A tyrosine on a β-strand, with helices and loops around it, marks the site on SH3 domain-binding glutamic acid-rich-like protein 3 addressed by this ranked series of nanobody variants. The structures and binding effects are all computed estimates, which only experiment could confirm.

The target sequence is: MGVIVYVSSVSSSTELKKHQQKITMVLDGKKIPYEVKDIASSEEAKTEMKHLAGVDAHPPQIANDNVYCGDFFGFDEAVESEELTQFLKL

The starting nanobody is: QVQLVESGGGMVQPGGSLRLSCAASGFRLYYFVMSWVRRAPGKGPEWVSVILPYRGSTSYADSVEGRFTISRDNAKNTLYLQMNSLKPEDTALYYCARRRGYDDPGEADYWGQGTQVTVSS

Computed backbone of the complex, before any changes:
Amino acid sequence: MGVIVYVSSVSSSTELKKHQQKITMVLDGKKIPYEVKDIASSEEAKTEMKHLAGVDAHPPQIANDNVYCGDFFGFDEAVESEELTQFLKL
Amino acid sequence: QVQLVESGGGMVQPGGSLRLSCAASGFRLYYFVMSWVRRAPGKGPEWVSVILPYRGSTSYADSVEGRFTISRDNAKNTLYLQMNSLKPEDTALYYCARRRGYDDPGEADYWGQGTQVTVSS
Repeated sequence: MGVIVYVSSVSSSTELKKHQQKITMVLDGKKIPYEVKDIASSEEAKTEMKHLAGVDAHPPQIANDNVYCGDFFGFDEAVESEELTQFLKL
Repeated sequence: QVQLVESGGGMVQPGGSLRLSCAASGFRLYYFVMSWVRRAPGKGPEWVSVILPYRGSTSYADSVEGRFTISRDNAKNTLYLQMNSLKPEDTALYYCARRRGYDDPGEADYWGQGTQVTVSS
């Protein structure tokens, strides 16, 4: 039970890499425990992410256990508005 | 305490319109996957529509796409389903649900009591 960040370790997108890095940096800085699941190396993780966020979803995506939290834009908005606990459903 | 209360159902002739409402309390709709689900007489639950957190991307079952519109008013913490061009096969008890995720059969944490929609000539 806890925060899960779905990422892709193989991507040509600089923007995707920056979004993924910002999420983990913020979580590390706030000492919020989380697990990373890499959809590039796990079909199970890819299937999980799409069940949570939709078939057209792209990483990064964030969940708490089996409950969808949101994408990078939702995460970034929550950080800026100091509502990260609500976003992460903690 | 989480609570979902649906309203706006009723009887209507084929081709008519209704707007369903779902008042939520105990949580903010904005942060959750929300959906409408319906149960026709003698049938199991059928997914109708879903709206995702934040940016509010929406999706619909093929049977209602183009006729129904899910929306929410975050200030009133209320979810809506605008139903146009209603058909007899749309007759069902309509539920508002807070879901864990997007996909069918995505599990719902909470359900309302339902509101009856009856479409008959």

Numbering runs sequentially along each chain and follows no antibody scheme. The tyrosine is target Y68, whose backbone pairs with binder R100 in CDR3 while binder V33 in CDR1 and P53 in CDR2 rest against it. CDR1 also reaches target E77, E83, Q86 and K89, and CDR3 runs along target H51 to G54. Each candidate is made from the parent, the best design so far, and compared with it.

The first candidate changes R to L at position 55, and modelled binding moves sharply downward. In the parent, this CDR2 arginine forms a salt bridge with target D71 and lies against target F73. Leucine is shorter and uncharged, but the candidate cannot be placed reliably on the target, so the cause is uncertain. The parent stays.

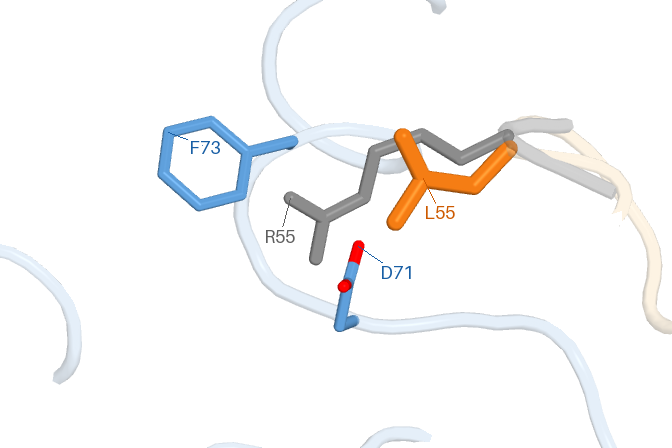
R to L at position 55, laid onto the parent's pose near target D71 and F73, with the old side chain gray, the new one orange and target residues blue. Dashes in these pictures mark polar contacts in a single prediction; the text follows the consensus of the predictions, so the two can differ.

All told, the candidate with F to W at position 32 is predicted to bind more strongly. The CDR1 phenylalanine touches target K89, and the larger indole also reaches target V67, plausibly burying more nonpolar surface. Elsewhere, binder Y54 gains contact with target E77, while binder R55 loses its salt bridge to target D71, which therefore appears dispensable. This candidate becomes the parent.

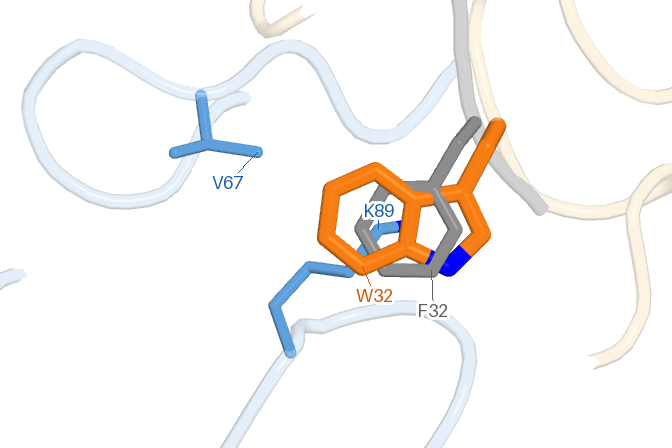
F to W at position 32, with target V67 and K89.

With W to D at position 32, L to I at position 52 and Y to H at position 54, predicted binding worsens greatly. No dependable pose emerges. Aspartate would be a poor cover for target V67, but the parent's contacts from L52 to target Y68 and from Y54 to target G74, E77 and F87 are also at stake. No single replacement can be blamed, and none is kept.

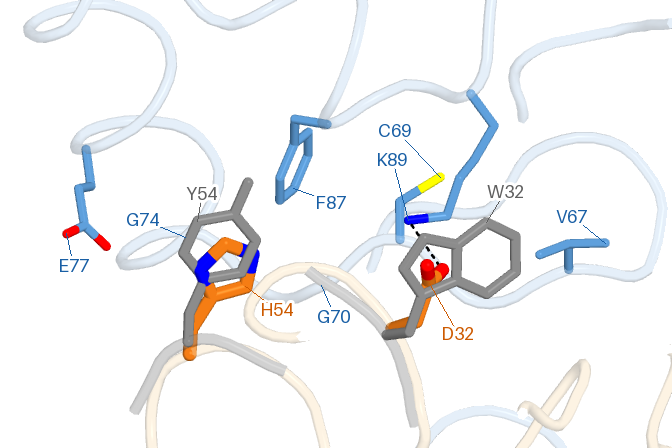
Y to H at position 54 and W to D at position 32, with target V67, G74, E77, F87 and K89.

Carrying Y to R at position 30, P to G at position 53 and R to L at position 100, the binder is expected to bind much like its parent. Position 30 trades a hydrogen bond to target E77 for a salt bridge to target E83, and glycine gives up proline's contact with target Y68. Leucine loses touch with target N66 and V67 but keeps the backbone bond to Y68. Gains and losses may cancel, and the parent stands.

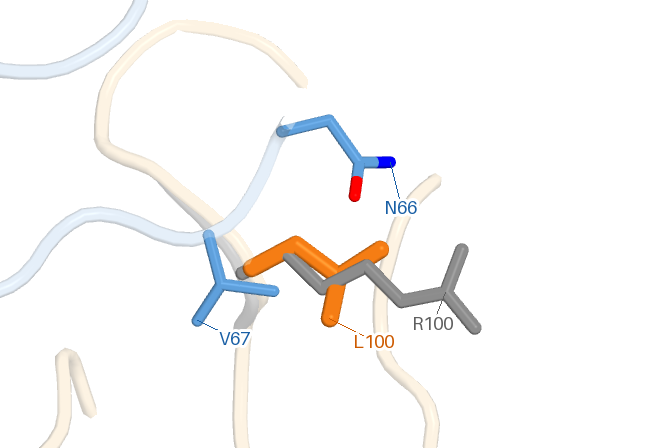
R to L at position 100, with target N66 and V67.

Engineered into the parent together, Y to N at position 31, W to Y at position 32 and Y to R at position 54 greatly loosen predicted binding. The parent's Y31 hydrogen-bonds to target E83 and leans on target Q86, while its W32 and Y54 supply further aromatic contact. Losing ring surface may matter, but without a credible pose the effects cannot be separated. The candidate is dropped.

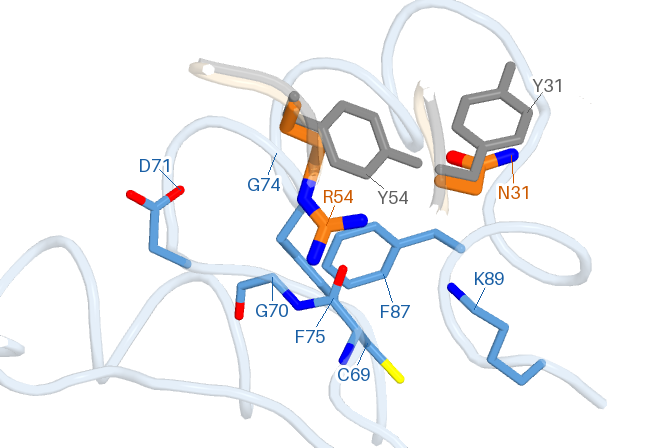
Y to R at position 54 and Y to N at position 31, laid onto the parent's pose near target G74, F87 and K89.

When it comes to Y to F at position 54, computed binding gets much worse. The parent's tyrosine lies against target G74, E77 and F87, whereas the candidate finds no convincing placement. Only a hydroxyl is removed, and it has no evident hydrogen bond to the target, so the contacts do not explain the loss. The parent is retained.

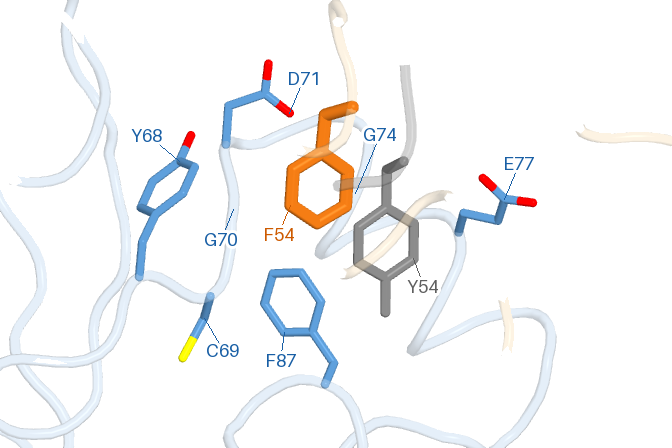
Y to F at position 54, with target G74, E77 and F87.

Per the model, binding after L to K at position 52 moves downward. The binder's leucine sits against target Y68, while lysine instead hydrogen-bonds to the backbone of target A53. Binder Y102 also loses its backbone bond to target H51. The new polar contact seems a poor exchange for a compact nonpolar fit, and leucine stays.

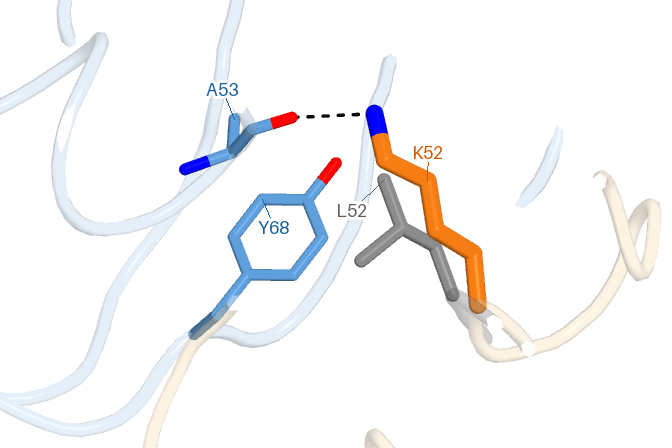
L to K at binder position 52, with target A53 and Y68.

The candidate with R to Y at position 100 is, all told, predicted to bind about as well as the parent. Tyrosine reproduces arginine's contacts with target N66 and V67 and its backbone bond to target Y68. Main-chain pairing is open to many side chains, and the positive charge appears unnecessary. The parent is unchanged.

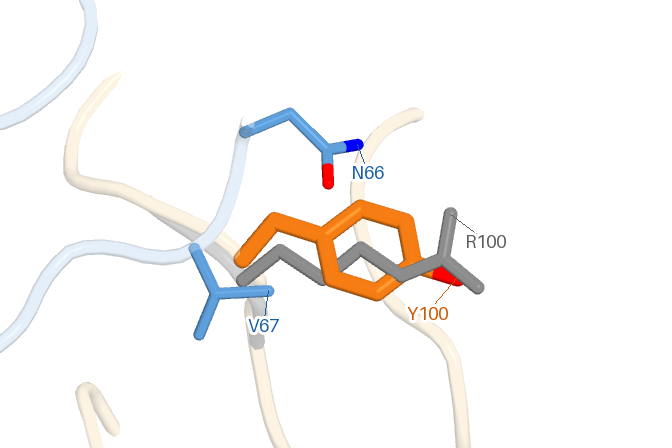
R to Y at position 100, with target N66 and V67.

With Y to R at position 30, R to Q at position 100 and G to K at position 101, predicted binding improves. Binder R30 forms salt bridges with target E77 and E83, complementing this acidic helical surface. Binder Q100 adds a hydrogen bond to target N66 while keeping the V67 and Y68 contacts. Binder K101 lies against target L52, which glycine only grazed. Any of these may contribute, and all three pass into the new parent.

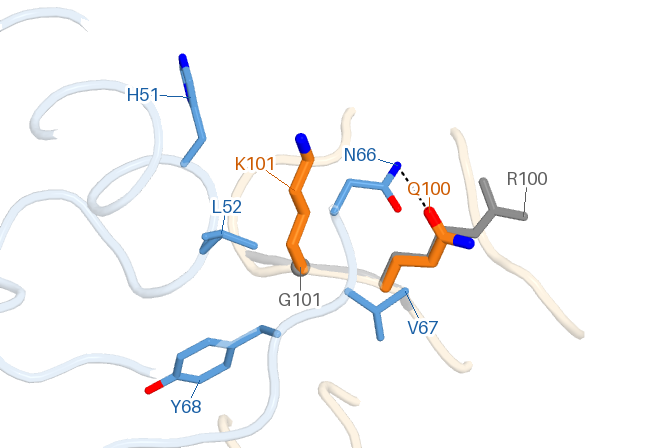
R to Q at position 100 and G to K at position 101, with target L52, N66, V67 and Y68.

Carrying W to Q at position 32, the nanobody is expected to be a weaker binder than its parent. Tryptophan spans target V67 and K89, whereas glutamine merely brushes K89. Together with the phenylalanine comparison, this suggests that a broad ring suits the valine and the lysine's hydrocarbon stem. Tryptophan is kept.

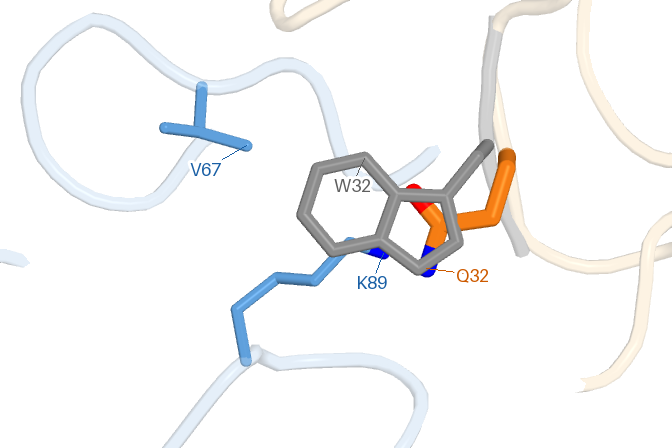
W to Q at position 32, with target V67 and K89.

Introduced into the parent, D to T at position 103 roughly preserves modelled binding. Threonine loses aspartate's side-chain hydrogen bond to target H51 but retains the backbone bond and close contact with that residue. The side-chain bond therefore seems to add little. The parent stays.

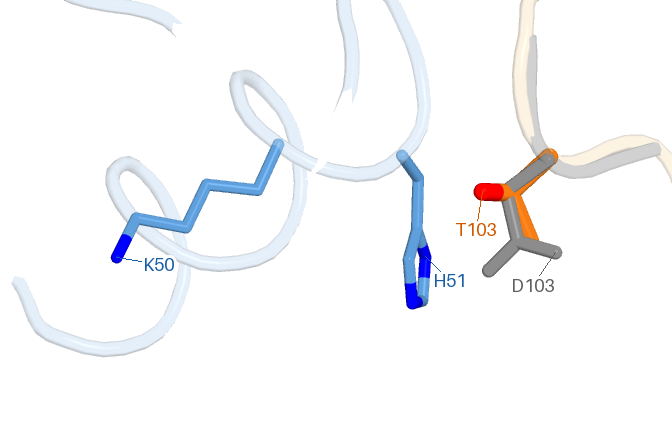
D to T at position 103, with target K50 and H51.

As for R to N at position 55, Y to S at position 102 and D to H at position 103, predicted binding gets worse. Asparagine exchanges contact with target F73 for a hydrogen bond to target D71. Serine bonds to the backbone of target L52 and G54 but loses the ring's cover of A53 and G54, and histidine lacks aspartate's side-chain bond to target H51. Lost packing may outweigh the new bonds, though no replacement is isolated here. The set is discarded.

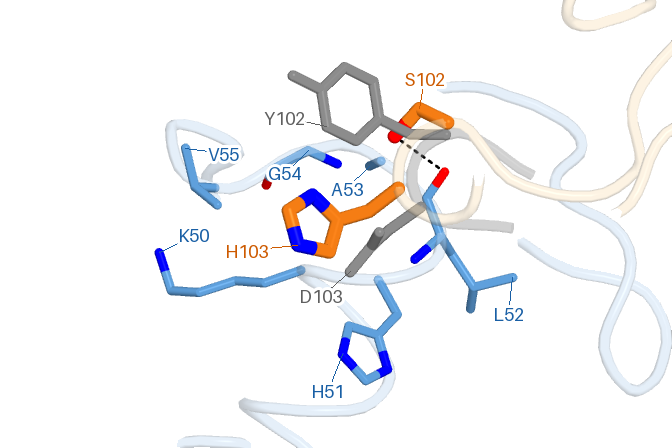
Y to S at position 102 and D to H at position 103, with target H51, L52, A53 and G54.

After Q to R at position 100, K to G at position 101 and D to S at position 104, modelled binding moves neither clearly up nor down. The two reversions give up the hydrogen bond to target N66 and the firm contact with target L52. Binder S104 gains a backbone bond to target H51, where aspartate had no lasting contact. That bond may compensate, or the lost contacts may be worth little. The parent remains.

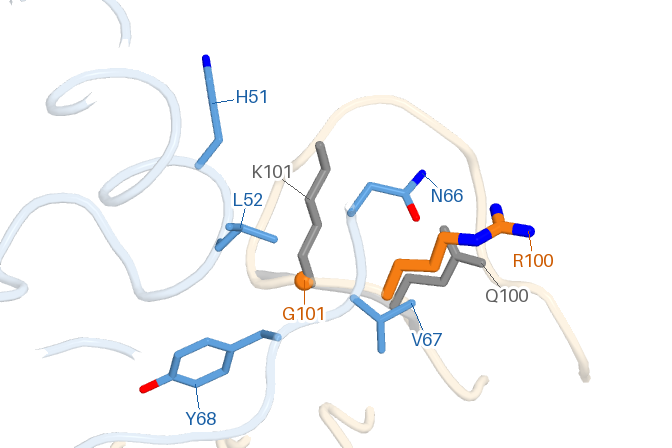
Q to R at position 100 and K to G at position 101, with target L52, N66, V67 and Y68.

On balance, the candidate with P to I at position 53 is predicted to bind more weakly. Isoleucine keeps the contact with target Y68 and adds target C69, and binder R28 gains a salt bridge to target E83, so the contacts do not account for the decline. A bulky branched residue may fit this CDR2 loop poorly. Proline stays.

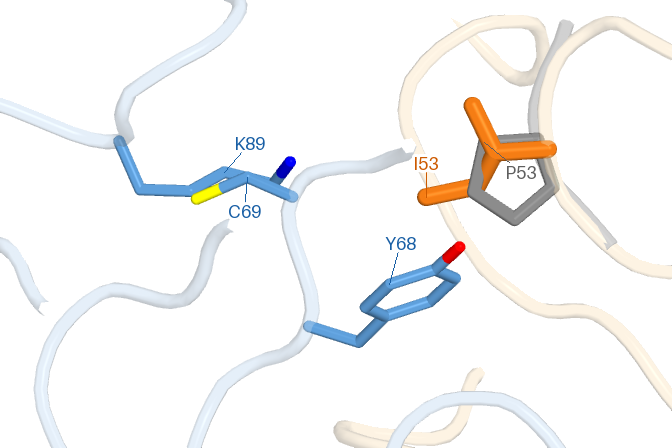
P to I at position 53, with target Y68, C69 and K89.

Computed binding with V to N at position 33 worsens greatly. Valine presses against target Y68, while asparagine makes no stable contact with the target, and binder Q100 loses its hydrogen bond to target N66. An amide is costly to remove from water without a bonding partner, which probably makes it a poor substitute at this nonpolar contact. Valine is kept.

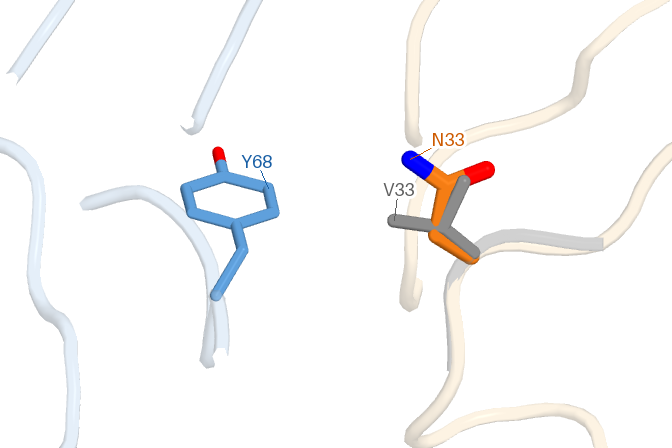
V to N at position 33, with target Y68.

Carrying Y to A at position 54, the nanobody is expected to be a stronger binder than its parent. Tyrosine lies against target G74 and E77, whereas alanine only skims G74, and binder R28 gains a salt bridge to target E83. A small residue may let the loops settle differently, but the same bridge accompanied a decline with isoleucine at position 53. The contacts leave open why alanine helps here when phenylalanine hurt an earlier parent. This candidate becomes the parent.

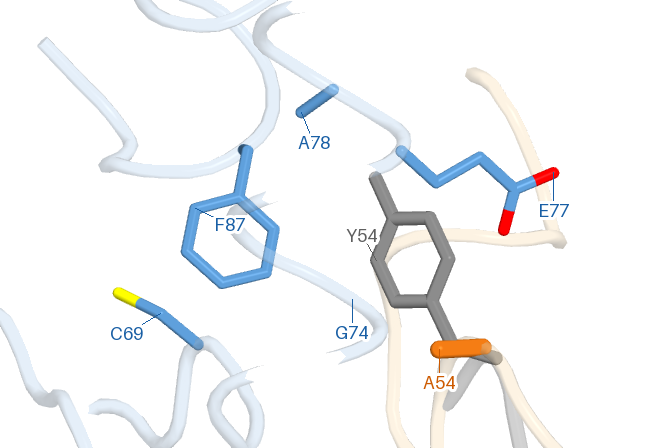
Y to A at position 54, with target G74, E77 and F87.

Built into this parent on its own, Y to S at position 102 loosens predicted binding. Serine keeps the main-chain bond to target L52, still touches A53, and adds hydrogen bonds to the backbone of target L52 and G54. These apparently fail to repay the loss of a flat ring over target A53 and G54, whose small size allows close approach. Tyrosine stays.

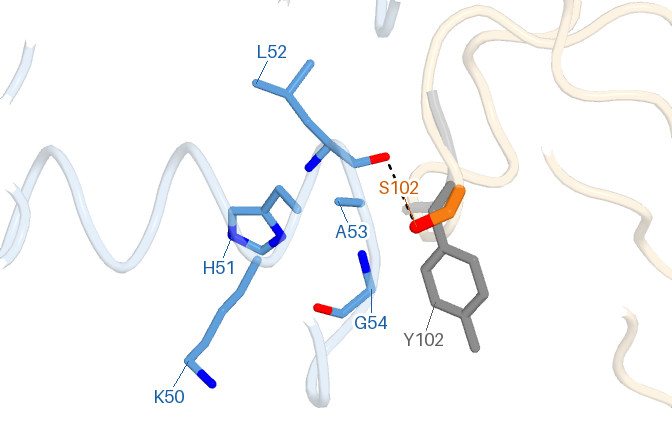
Y to S at position 102, with target L52, A53 and G54.

When it comes to L to F at position 52, modelled binding gets much worse. In this parent the leucine only lightly touches target A53 and Y68, and phenylalanine meets both more fully. Added contact does not itself explain a loss, though the rigid ring may crowd the interface. As with lysine, the replacement is not kept.

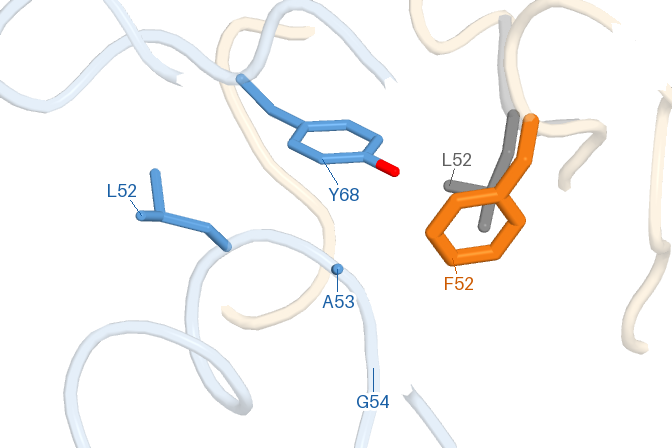
L to F at binder position 52, with target A53 and Y68.

The best design overall is thus the candidate that introduces alanine at position 54, and its predicted binding is far better than that of the start. It carries Y to R at position 30, F to W at position 32, Y to A at position 54, R to Q at position 100 and G to K at position 101, and its interface is modelled with confidence.

Its sequence is: QVQLVESGGGMVQPGGSLRLSCAASGFRLRYWVMSWVRRAPGKGPEWVSVILPARGSTSYADSVEGRFTISRDNAKNTLYLQMNSLKPEDTALYYCARRQKYDDPGEADYWGQGTQVTVSS

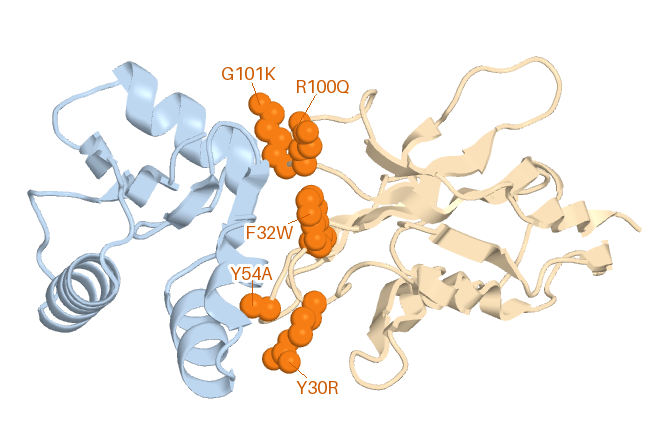
The whole final complex, with the target pale blue, the binder pale orange and the side chains that differ from the start as orange spheres.

The predictions favor a binder that surrounds target Y68 with compact nonpolar residues, here V33, L52 and P53. They favor broad rings nearby, with binder W32 across target V67 and K89 and binder Y102 over target A53 and G54. Binder Y31 lies along target A78, E83, Q86 and F87, although it is never varied alone. In the best design, binder R28 and R30 face target E83 and E77, binder R55 rests on target F73, and position 54 does best with alanine.

Binder positions 100 and 103 pair through their backbones with target Y68 and H51 and tolerate different side chains. The models disfavor lysine or phenylalanine at binder position 52, isoleucine at 53, phenylalanine at 54 and leucine at 55. They also disfavor giving up the packing at positions 32, 33 and 102 for amide or small hydroxyl side chains, even where new hydrogen bonds result.